# Fitting an antibody to a CHC2 zinc finger domain

How does one binding site accommodate arginines that need polar partners, aromatic rings that need cover, and a loop that offers little but proline and bare backbone? That is the problem posed by this CHC2 zinc finger domain-containing protein from Pseudonocardiaceae.

The target sequence: MAPPPPGSPESRDIVDLVGRYTSLVPAGPGAWRGTCPVCGSSAFRVRLFYGTFHCFGCGVAGDGDAFLAAVGLCS

The starting antibody Fv: VH: DVQLVESGGGLVQPGGSRKLSCAASGFTFSNYDMHWVRQAPEMGLEWVAYISSLGQVTYYGDTVKGRFTISRDNPKNTLFLQMTSLRSEDTAMYYCARDGNMVDPHEHGMDYWGQGTSVTVSS VL: NIMLTQSPSSLAVSAGERVTMSCKSTQSLLYEKYKINFLAWYQQKPGQSPKLLIYWASTRDSGVPDRFTGSGSGTDFTLTINSVQPEDLAVYYCHQDLYPPTFGGGTKLEIK

Folding the sequences together gives this model.
């Protein structure tokens, strides 16, 4: 069985997750860009299938769990 | 100036193991996701594996899952592919490829590839 | 994984002719949130590494000549070369990465 399509109700895609915290625009095949919700850098990118993010301003990176940890369970 | 150089190929018996290396230069290696892609003689391209820029996320093609492990050593600018339980259908030229989608908005796709290293699985 | 089926497997044409080749996916490559198809076309000339031509089904990468046109949506995609040049001798691969990445089997273009 193939995995659920990205963006379907059954998928937990990282673009949808990160999009709750910052506006994302498409930046190329499978990639989005936005403003880093941690440091405010515009050098922030997200990959759809691979489920990863990377901020080249502050260096935070990883999967969706790493993203949630970075943005604010410390409030 | 971007350069990717694969090494570690050669002749291997079925069931054997081999570790491939890819030396990167001319760019900030730790900013880029990386891939291994293979091409059997007179055949098409087959995506093998992906690793994120800091190594936290990996994915594998169905034909190699469970047998191959992608890894990277960012301080040494080196990408690896550990292959085990090799089969005759793994015979191919193995390329490392840089994923250009994340870093520069003018970079797209797998934009730089090495020249490849040949792996032959034969008794 | 998602299979991409390319046709024809090979063809030969004279310079100046129009060429059309097909890529069909076992699942839709359309990401509905942004209306983007995650289908790319790569060109591999003899003795060279692949080079990206088209991404998002129809967007030409920088420096790619106007004669290369990508079209299609969902499961059916087409690459067209309007007036083939001798340097277009290559194998052309479609590629998707909405799902675990896969390449099509390739279409080999020869110039008579």
């Amino acid at each position: 069985m193939a995995p659920p399509p990205p963006g379907s109700p059954e998928s937990r895609d990282i673009v949808d997750l990160v999009g709750r915290y910052t506006s994302l625009v498409p930046a190329g095949p499978g990639a989005w860009r936005g403003t880093c919700p941690v440091c405010g850098s515009s050098a922030f990118r997200v990959r759809l299938f691979y489920g990863t993010f990377h901020c080249f301003g502050c260096g935070v990176a990883g999967d969706g769990d790493a993203f949630l940890a970075a943005v604010g369970l410390c409030s | 100036d971007v350069q990717l150089v694969e090494s570690g190929g050669g002749l291997v018996q079925p069931g054997g193991s081999r570790k491939l290396s890819c030396a990167a230069s001319g760019f900030t290696f730790s900013n880029y996701d990386m891939h291994w892609v293979r091409q059997a003689p007179e055949m098409g391209l087959e995506w093998v594996a992906y690793i994120s820029s800091l190594g936290q996320v990996t994915y594998y093609g169905d034909t190699v899952k469970g047998r191959f492990t992608i890894s990277r050593d960012n301080p040494k600018n080196t990408l690896f592919l550990q292959m085990t339980s090799l089969r005759s259908e793994d015979t191919a030229m193995y390329y490392c490829a840089r994923d250009g989608n994340m870093v520069d908005p003018h970079e797209h796709g797998m934009d730089y590839w090495g020249q490849g290293t040949s792996v032959t699985v034969s008794s | 994984n998602i299979m991409l089926t390319q046709s024809p497997s090979s063809l030969a044409v004279s310079a100046g002719e129009r060429v059309t080749m097909s890529c069909k996916s076992t699942q839709s490559l359309l990401y509905e949130k942004y209306k983007i198809n995650f289908l790319a076309w790569y060109q591999q000339k003899p003795g060279q590494s692949p080079k990206l031509l088209i991404y998002w089904a129809s967007t030409r990468d920088s420096g790619v000549p106007d004669r290369f046109t990508g079209s299609g949506s969902g499961t059916d995609f087409t690459l067209t070369i309007n007036s083939v040049q001798p340097e277009d001798l290559a194998v052309y691969y479609c590629h998707q990465d909405l799902y675990p990445p896969t390449f099509g089997g390739g279409t080999k273009l020869e110039i008579k």

All structures and changes in binding here are computed, not measured. Residues are numbered sequentially along each chain. Antibody residues are labelled VH or VL, and unlabelled ones belong to the target.

At the start, VH D33, VH D99 and VL D97 form salt bridges with R47. The second heavy-chain binding loop, CDR-H2, runs from F49 to D63, while the light chain and CDR-H3 meet the P26–G30 stretch. Each trial modifies the best design so far.

## Trial 1: VH S53→N and VL D97→N

With VH S53→N and VL D97→N, the antibody is predicted to bind less strongly. VH 53, in CDR-H2, keeps its hydrogen bond to H54. In CDR-L3, however, neutral VL N97 gives up the salt bridge to R47 and only grazes P29, G30 and F49. CDR-H2 also loses hold of T52 and A61. The missing charge is a plausible cause, though the paired mutations cannot be separated.

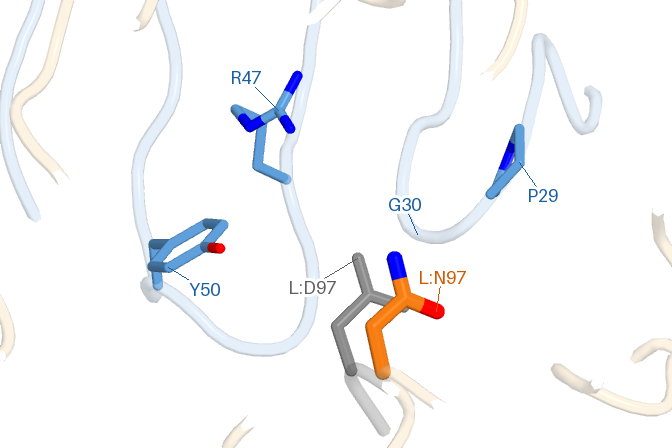
VL D97→N near P29, G30, R47 and Y50, with the old side chain gray, the new one orange and target residues blue. Each close-up shows one of several predicted models, with close polar atoms joined by dashes; the text counts only contacts that most of the models share.

## Trial 2: VH M102→G

For predicted binding, VH M102→G is beneficial. The CDR-H3 methionine lies against R45 and R47, with a backbone hydrogen bond to R45. Glycine drops these contacts, and its backbone bonds to R33 instead. VH D33 gains a salt bridge to R45, while VH N101 shifts its packing from P29 to A31 and bonds to R45 as VH V103 lets go. Removing the side chain probably frees the loop and arginines to pair differently. The mutation is carried forward.

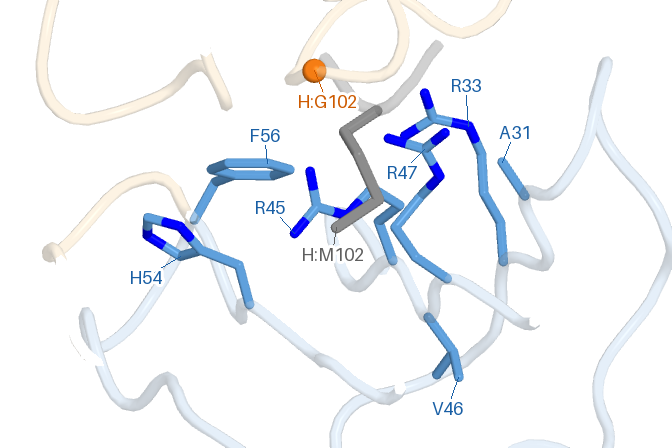
VH M102→G among R33, R45, R47 and F56.

## Trial 3: VL F38→Y

The VL F38→Y variant seems, in the model, to bind less strongly than the best design so far. This CDR-L1 ring sits against G30, W32 and L48. Tyrosine keeps those contacts and adds P29, but VL L98 leaves P6. The added hydroxyl finds no hydrogen bond to the target and may simply crowd the site.

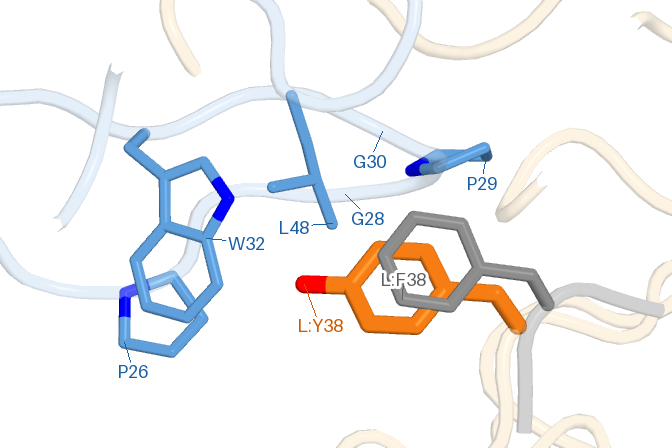
VL F38→Y beside P29, G30, W32 and L48.

## Trial 4: VH N101→F

The VH N101→F variant is one to drop, with weaker predicted binding. The CDR-H3 asparagine hydrogen-bonds to the backbone of P29 and touches A31 and R47. Phenylalanine spreads across A27, A31, R33, R45 and R47 and retains the backbone bond to R45, but cannot bond to P29. Broader packing apparently does not repay that loss.

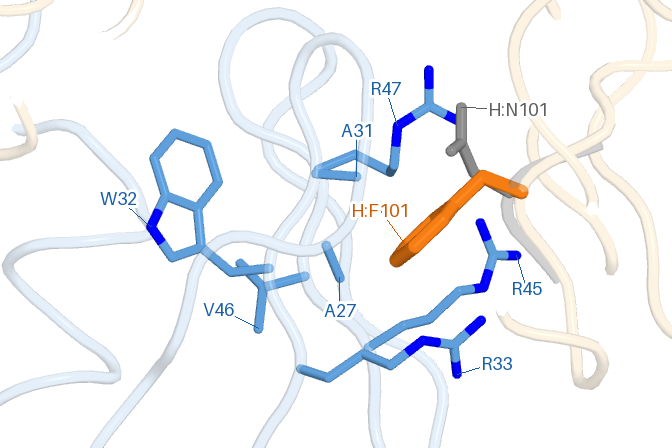
VH N101→F with A27, A31, R33, R45 and R47.

## Trial 5: VH S52→T

VH S52→T: a worse binder, by prediction. The CDR-H2 serine scarcely reaches the target's T52, whereas threonine rests against it. Meanwhile VH Q56 loses its hydrogen bond to the A61 backbone, suggesting that the extra methyl group nudges the loop out of position.

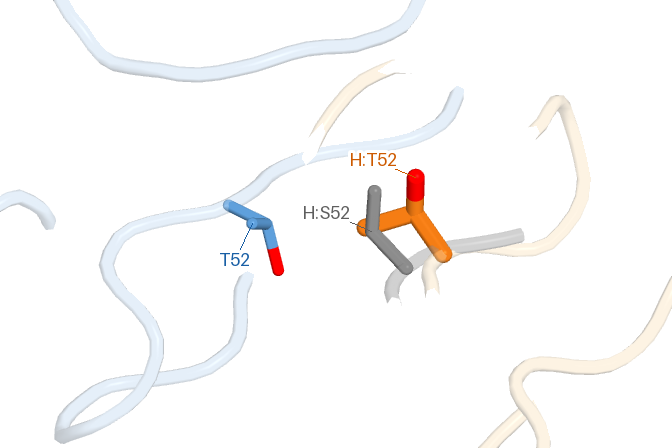
VH S52→T next to the target's T52.

## Trial 6: VH P105→S

If VH P105→S is introduced, binding is expected to be far weaker. Both residues contact R33 from CDR-H3, and the only loss is between VL Y55 and G28. The contacts hardly explain so large an effect. Perhaps a small polar side chain supports this loop less well than a nonpolar one.

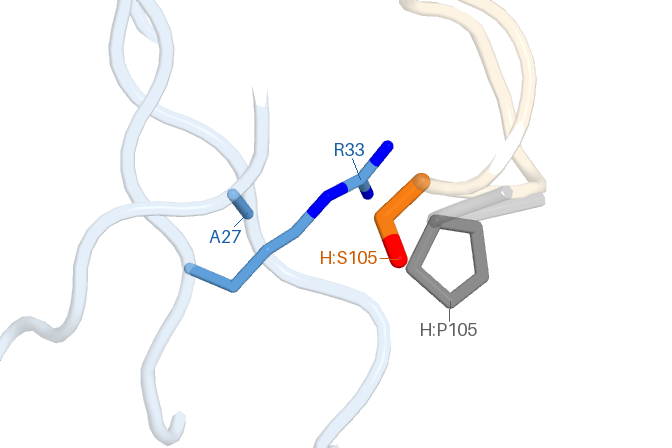
VH P105→S near A27 and R33.

## Trial 7: VH S53→H

For modelled binding, VH S53→H is strongly detrimental. Histidine preserves serine's hydrogen bond to H54 and adds packing against it. Elsewhere, VH L54 loses A61, VH N101 loses R47 and VH P105 loses R33. The larger side chain seems to be accommodated at the expense of both CDR-H2 and CDR-H3.

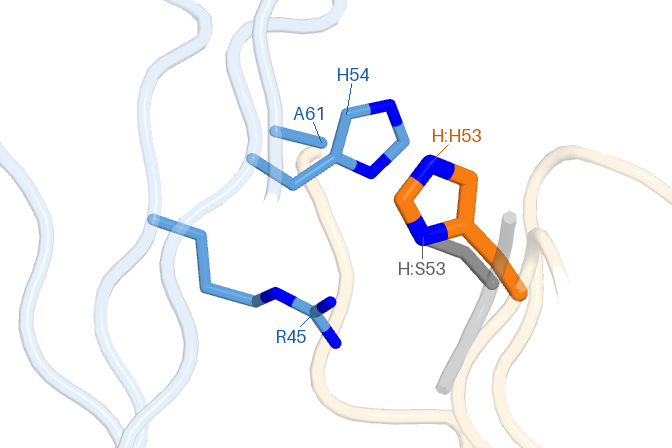
VH S53→H with R45, H54 and A61.

## Trial 8: VH Y50→L and VL Y55→S

It appears that the variant with VH Y50→L and VL Y55→S binds far less strongly in the prediction. Beforehand, VH Y50 in CDR-H2 lies against the target's Y50 and hydrogen-bonds to T52, while framework residue VL Y55 covers G28 and P29. The variant cannot be placed reliably on the target, so its contacts are unknown. Losing either ring, or both, could be responsible.

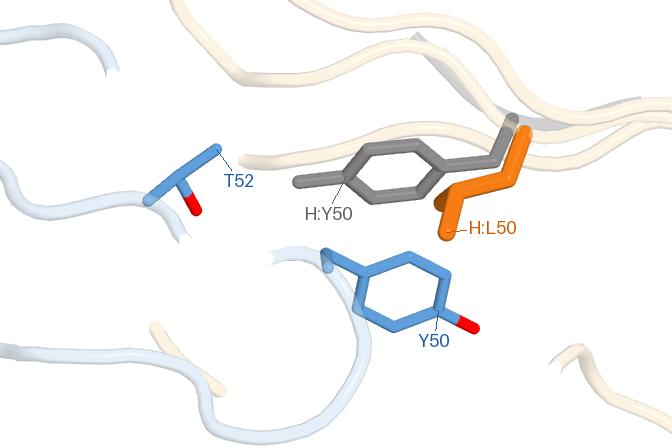
VH Y50→L near the target's Y50 and T52, with the variant superimposed on the earlier design's pose.

## Trial 9: VH Q56→L and VH G109→E

The variant combining VH Q56→L and VH G109→E is set aside, as it is predicted to bind worse. Glutamine in CDR-H2 bonds to the A61 backbone and touches G62. Leucine has no polar group and only brushes them. In CDR-H3, glutamate presses against P29, which glycine hardly reached, and VL L98 loses P6. The broken hydrogen bond or a charge beside proline might account for the result.

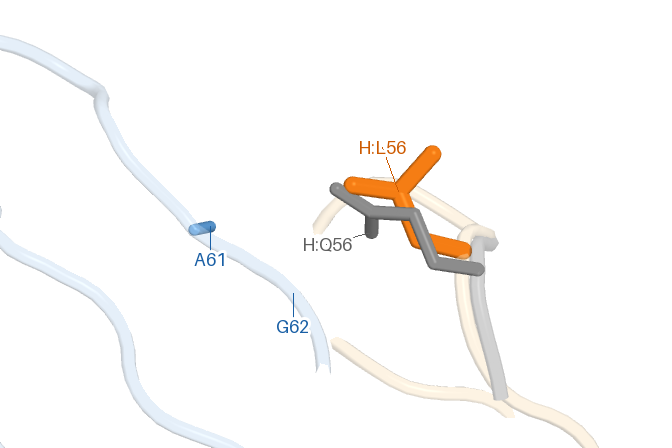
VH Q56→L beside A61 and G62.

## Trial 10: VH P105→V

VH P105→V: a better binder, according to the model. Valine contacts R33 just as proline does, but its neighbors rearrange. VH V103 gains a backbone hydrogen bond to R33, and VH N101 resumes packing on P29, leaving A31 and R45. Given the serine result, valine may work by keeping nonpolar bulk while lifting proline's backbone constraint. It joins VH G102 in the best design so far.

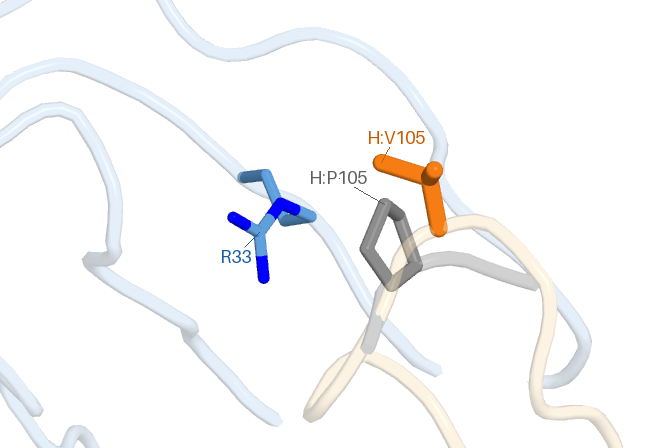
VH P105→V next to R33.

## Trial 11: VH N101→Y

If the antibody takes on VH N101→Y, it is predicted to bind far less strongly. Tyrosine contacts G28, P29, A31 and R47 and makes a backbone bond to R45, while VH H108 gains a bond to the A27 backbone. Yet asparagine's hydrogen bond to P29 disappears, along with that from VH V103 to R33. As with phenylalanine, a ring seems a poor substitute for the small amide.

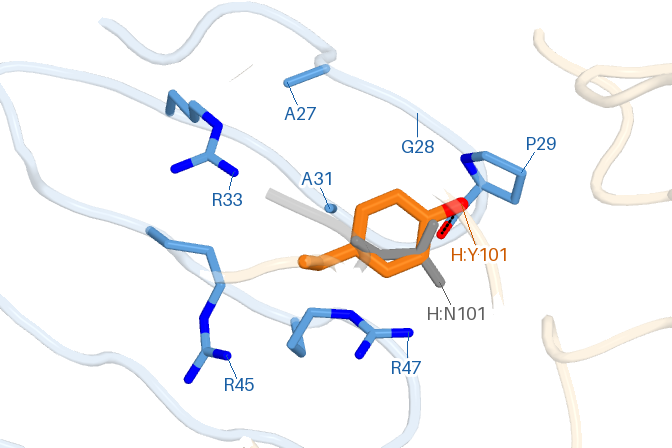
VH N101→Y among G28, P29, A31, R45 and R47.

## Trial 12: VH Y59→D and VH G109→E

Together, VH Y59→D and VH G109→E are highly detrimental to computed binding. The CDR-H2 tyrosine covers F49 and Y50, whereas aspartate only skims F49. VH E109 again meets P29, VH N101 shifts toward A31 and R45, and VH V103 loses its bond to R33. Uncovering the aromatic patch is probably costly, but the glutamate, never tested alone, may share the blame.

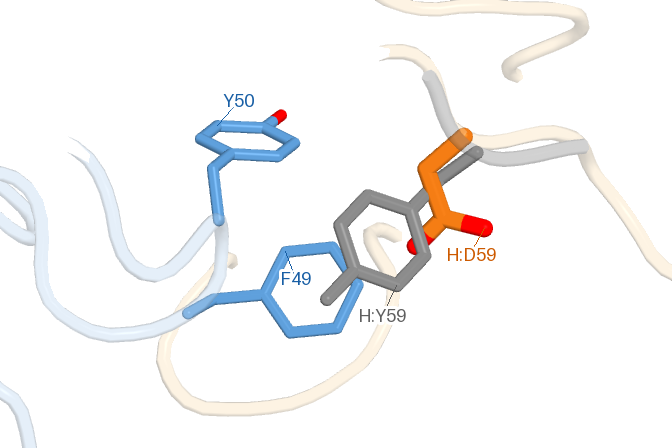
VH Y59→D beside F49 and Y50.

## Trial 13: VH H108→Y

The model suggests that the VH H108→Y variant binds far less strongly than the best design so far. Histidine in CDR-H3 touches P29, and tyrosine extends to A27 and G28 as well. Although VH Y59 gains a bond to the target's Y50 backbone, VH N101 stops packing on P29 and VH V103 releases R33. The bigger ring may disrupt the loop's fit.

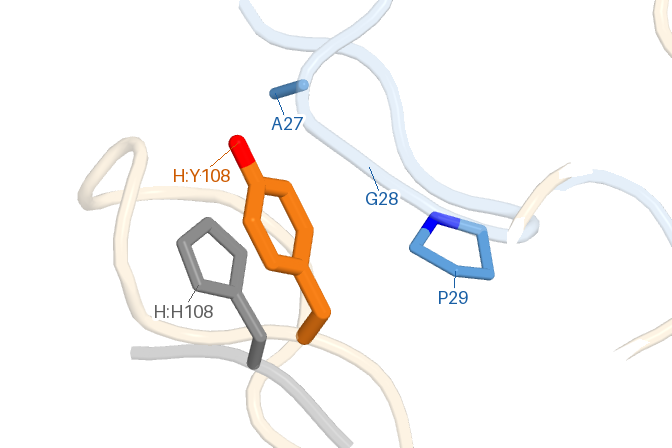
VH H108→Y along A27, G28 and P29.

## Trial 14: VH D104→Q

The VH D104→Q variant brings no real gain or loss in predicted binding. Aspartate and glutamine alike make only glancing contact with R33 from CDR-H3. With no salt bridge to lose, the charge appears dispensable. The design retains aspartate.

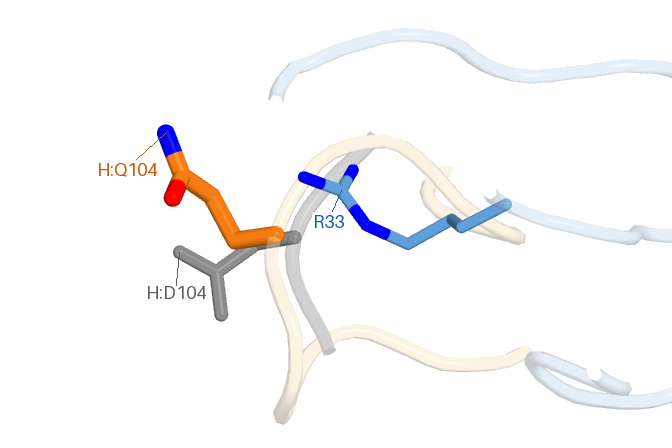
VH D104→Q near R33.

## Trial 15: VH N31→M and VL F38→E

VH N31→M with VL F38→E: a stronger predicted binder. In CDR-H1, methionine keeps asparagine's contact with F56 and gains a backbone hydrogen bond to R45. VL E38 trades the ring's packing on G30, W32 and L48 for a hydrogen bond to the G30 backbone. VH S53 also bonds to R45, and VL Y31 shifts its packing from G7 to D13. The new polar contacts may outweigh the lost packing, though neither mutation can be credited alone. Both are carried forward.

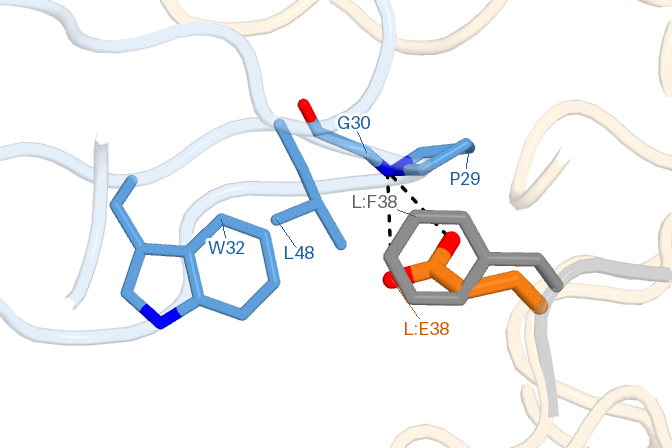
VL F38→E with P29, G30, W32 and L48.

## Trial 16: VL W56→Y

If VL W56→Y is added, the antibody is expected to bind about as strongly. Either CDR-L2 ring lies on P26 and G28 and bonds to the G28 backbone. Tyrosine and VH G102 add bonds to the A27 backbone, while VH Q56 stops packing on G62 and VH H108 leaves P29. These changes seem to cancel, and tryptophan stays.

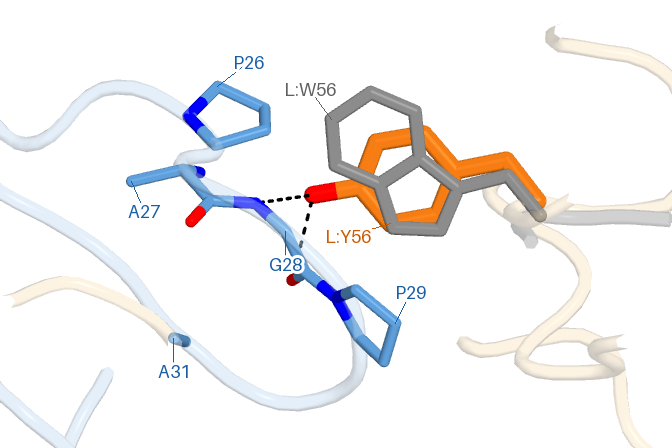
VL W56→Y beside P26, A27, G28 and P29.

## What this target wants

The best design overall carries VH N31→M, VH M102→G, VH P105→V and VL F38→E. It is predicted to bind far better than the starting antibody, with a confidently modelled interface.

Its sequence: VH: DVQLVESGGGLVQPGGSRKLSCAASGFTFSMYDMHWVRQAPEMGLEWVAYISSLGQVTYYGDTVKGRFTISRDNPKNTLFLQMTSLRSEDTAMYYCARDGNGVDVHEHGMDYWGQGTSVTVSS VL: NIMLTQSPSSLAVSAGERVTMSCKSTQSLLYEKYKINELAWYQQKPGQSPKLLIYWASTRDSGVPDRFTGSGSGTDFTLTINSVQPEDLAVYYCHQDLYPPTFGGGTKLEIK

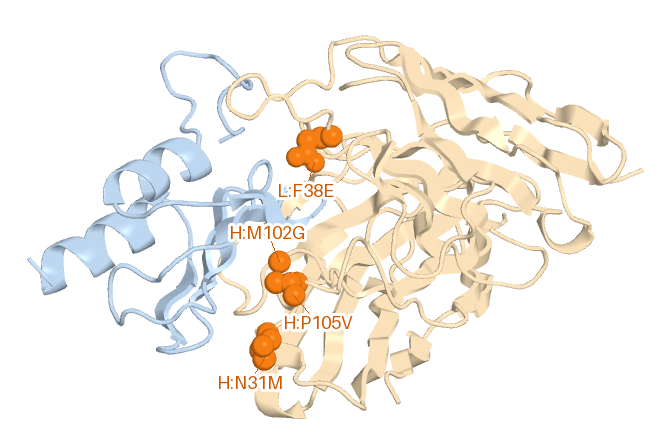
The final complex, with the target pale blue, the antibody pale orange and side chains that differ from the start as orange spheres.

Around the arginines, the predictions favor acidic and backbone partners. VH D33, VH D99 and VL D97 pair with R47, and VH D33 also reaches R45. Glycine at VH 102 and valine at VH 105 appear to help the CDR-H3 backbone engage R33. The VH M31 and VL E38 combination is favored as a pair.

The modelled interface uses rings on the nonpolar patches: VH Y50 and VH Y59 on the target's F49–Y50 patch, and VL Y55 plus tryptophan or tyrosine at VL 56 on P26–P29. Polar side chains at VH N101, VH S53 and VH Q56 supply hydrogen bonds to P29, H54 and A61, respectively.

The predictions disfavor aromatic rings at VH 101, serine at VH 105, and added bulk at VH 52, VH 53, VH 108 and VL 38. A larger side chain often touches more of this target while costing a hydrogen bond or a neighbor's contact, so each mutation is best judged across the whole interface.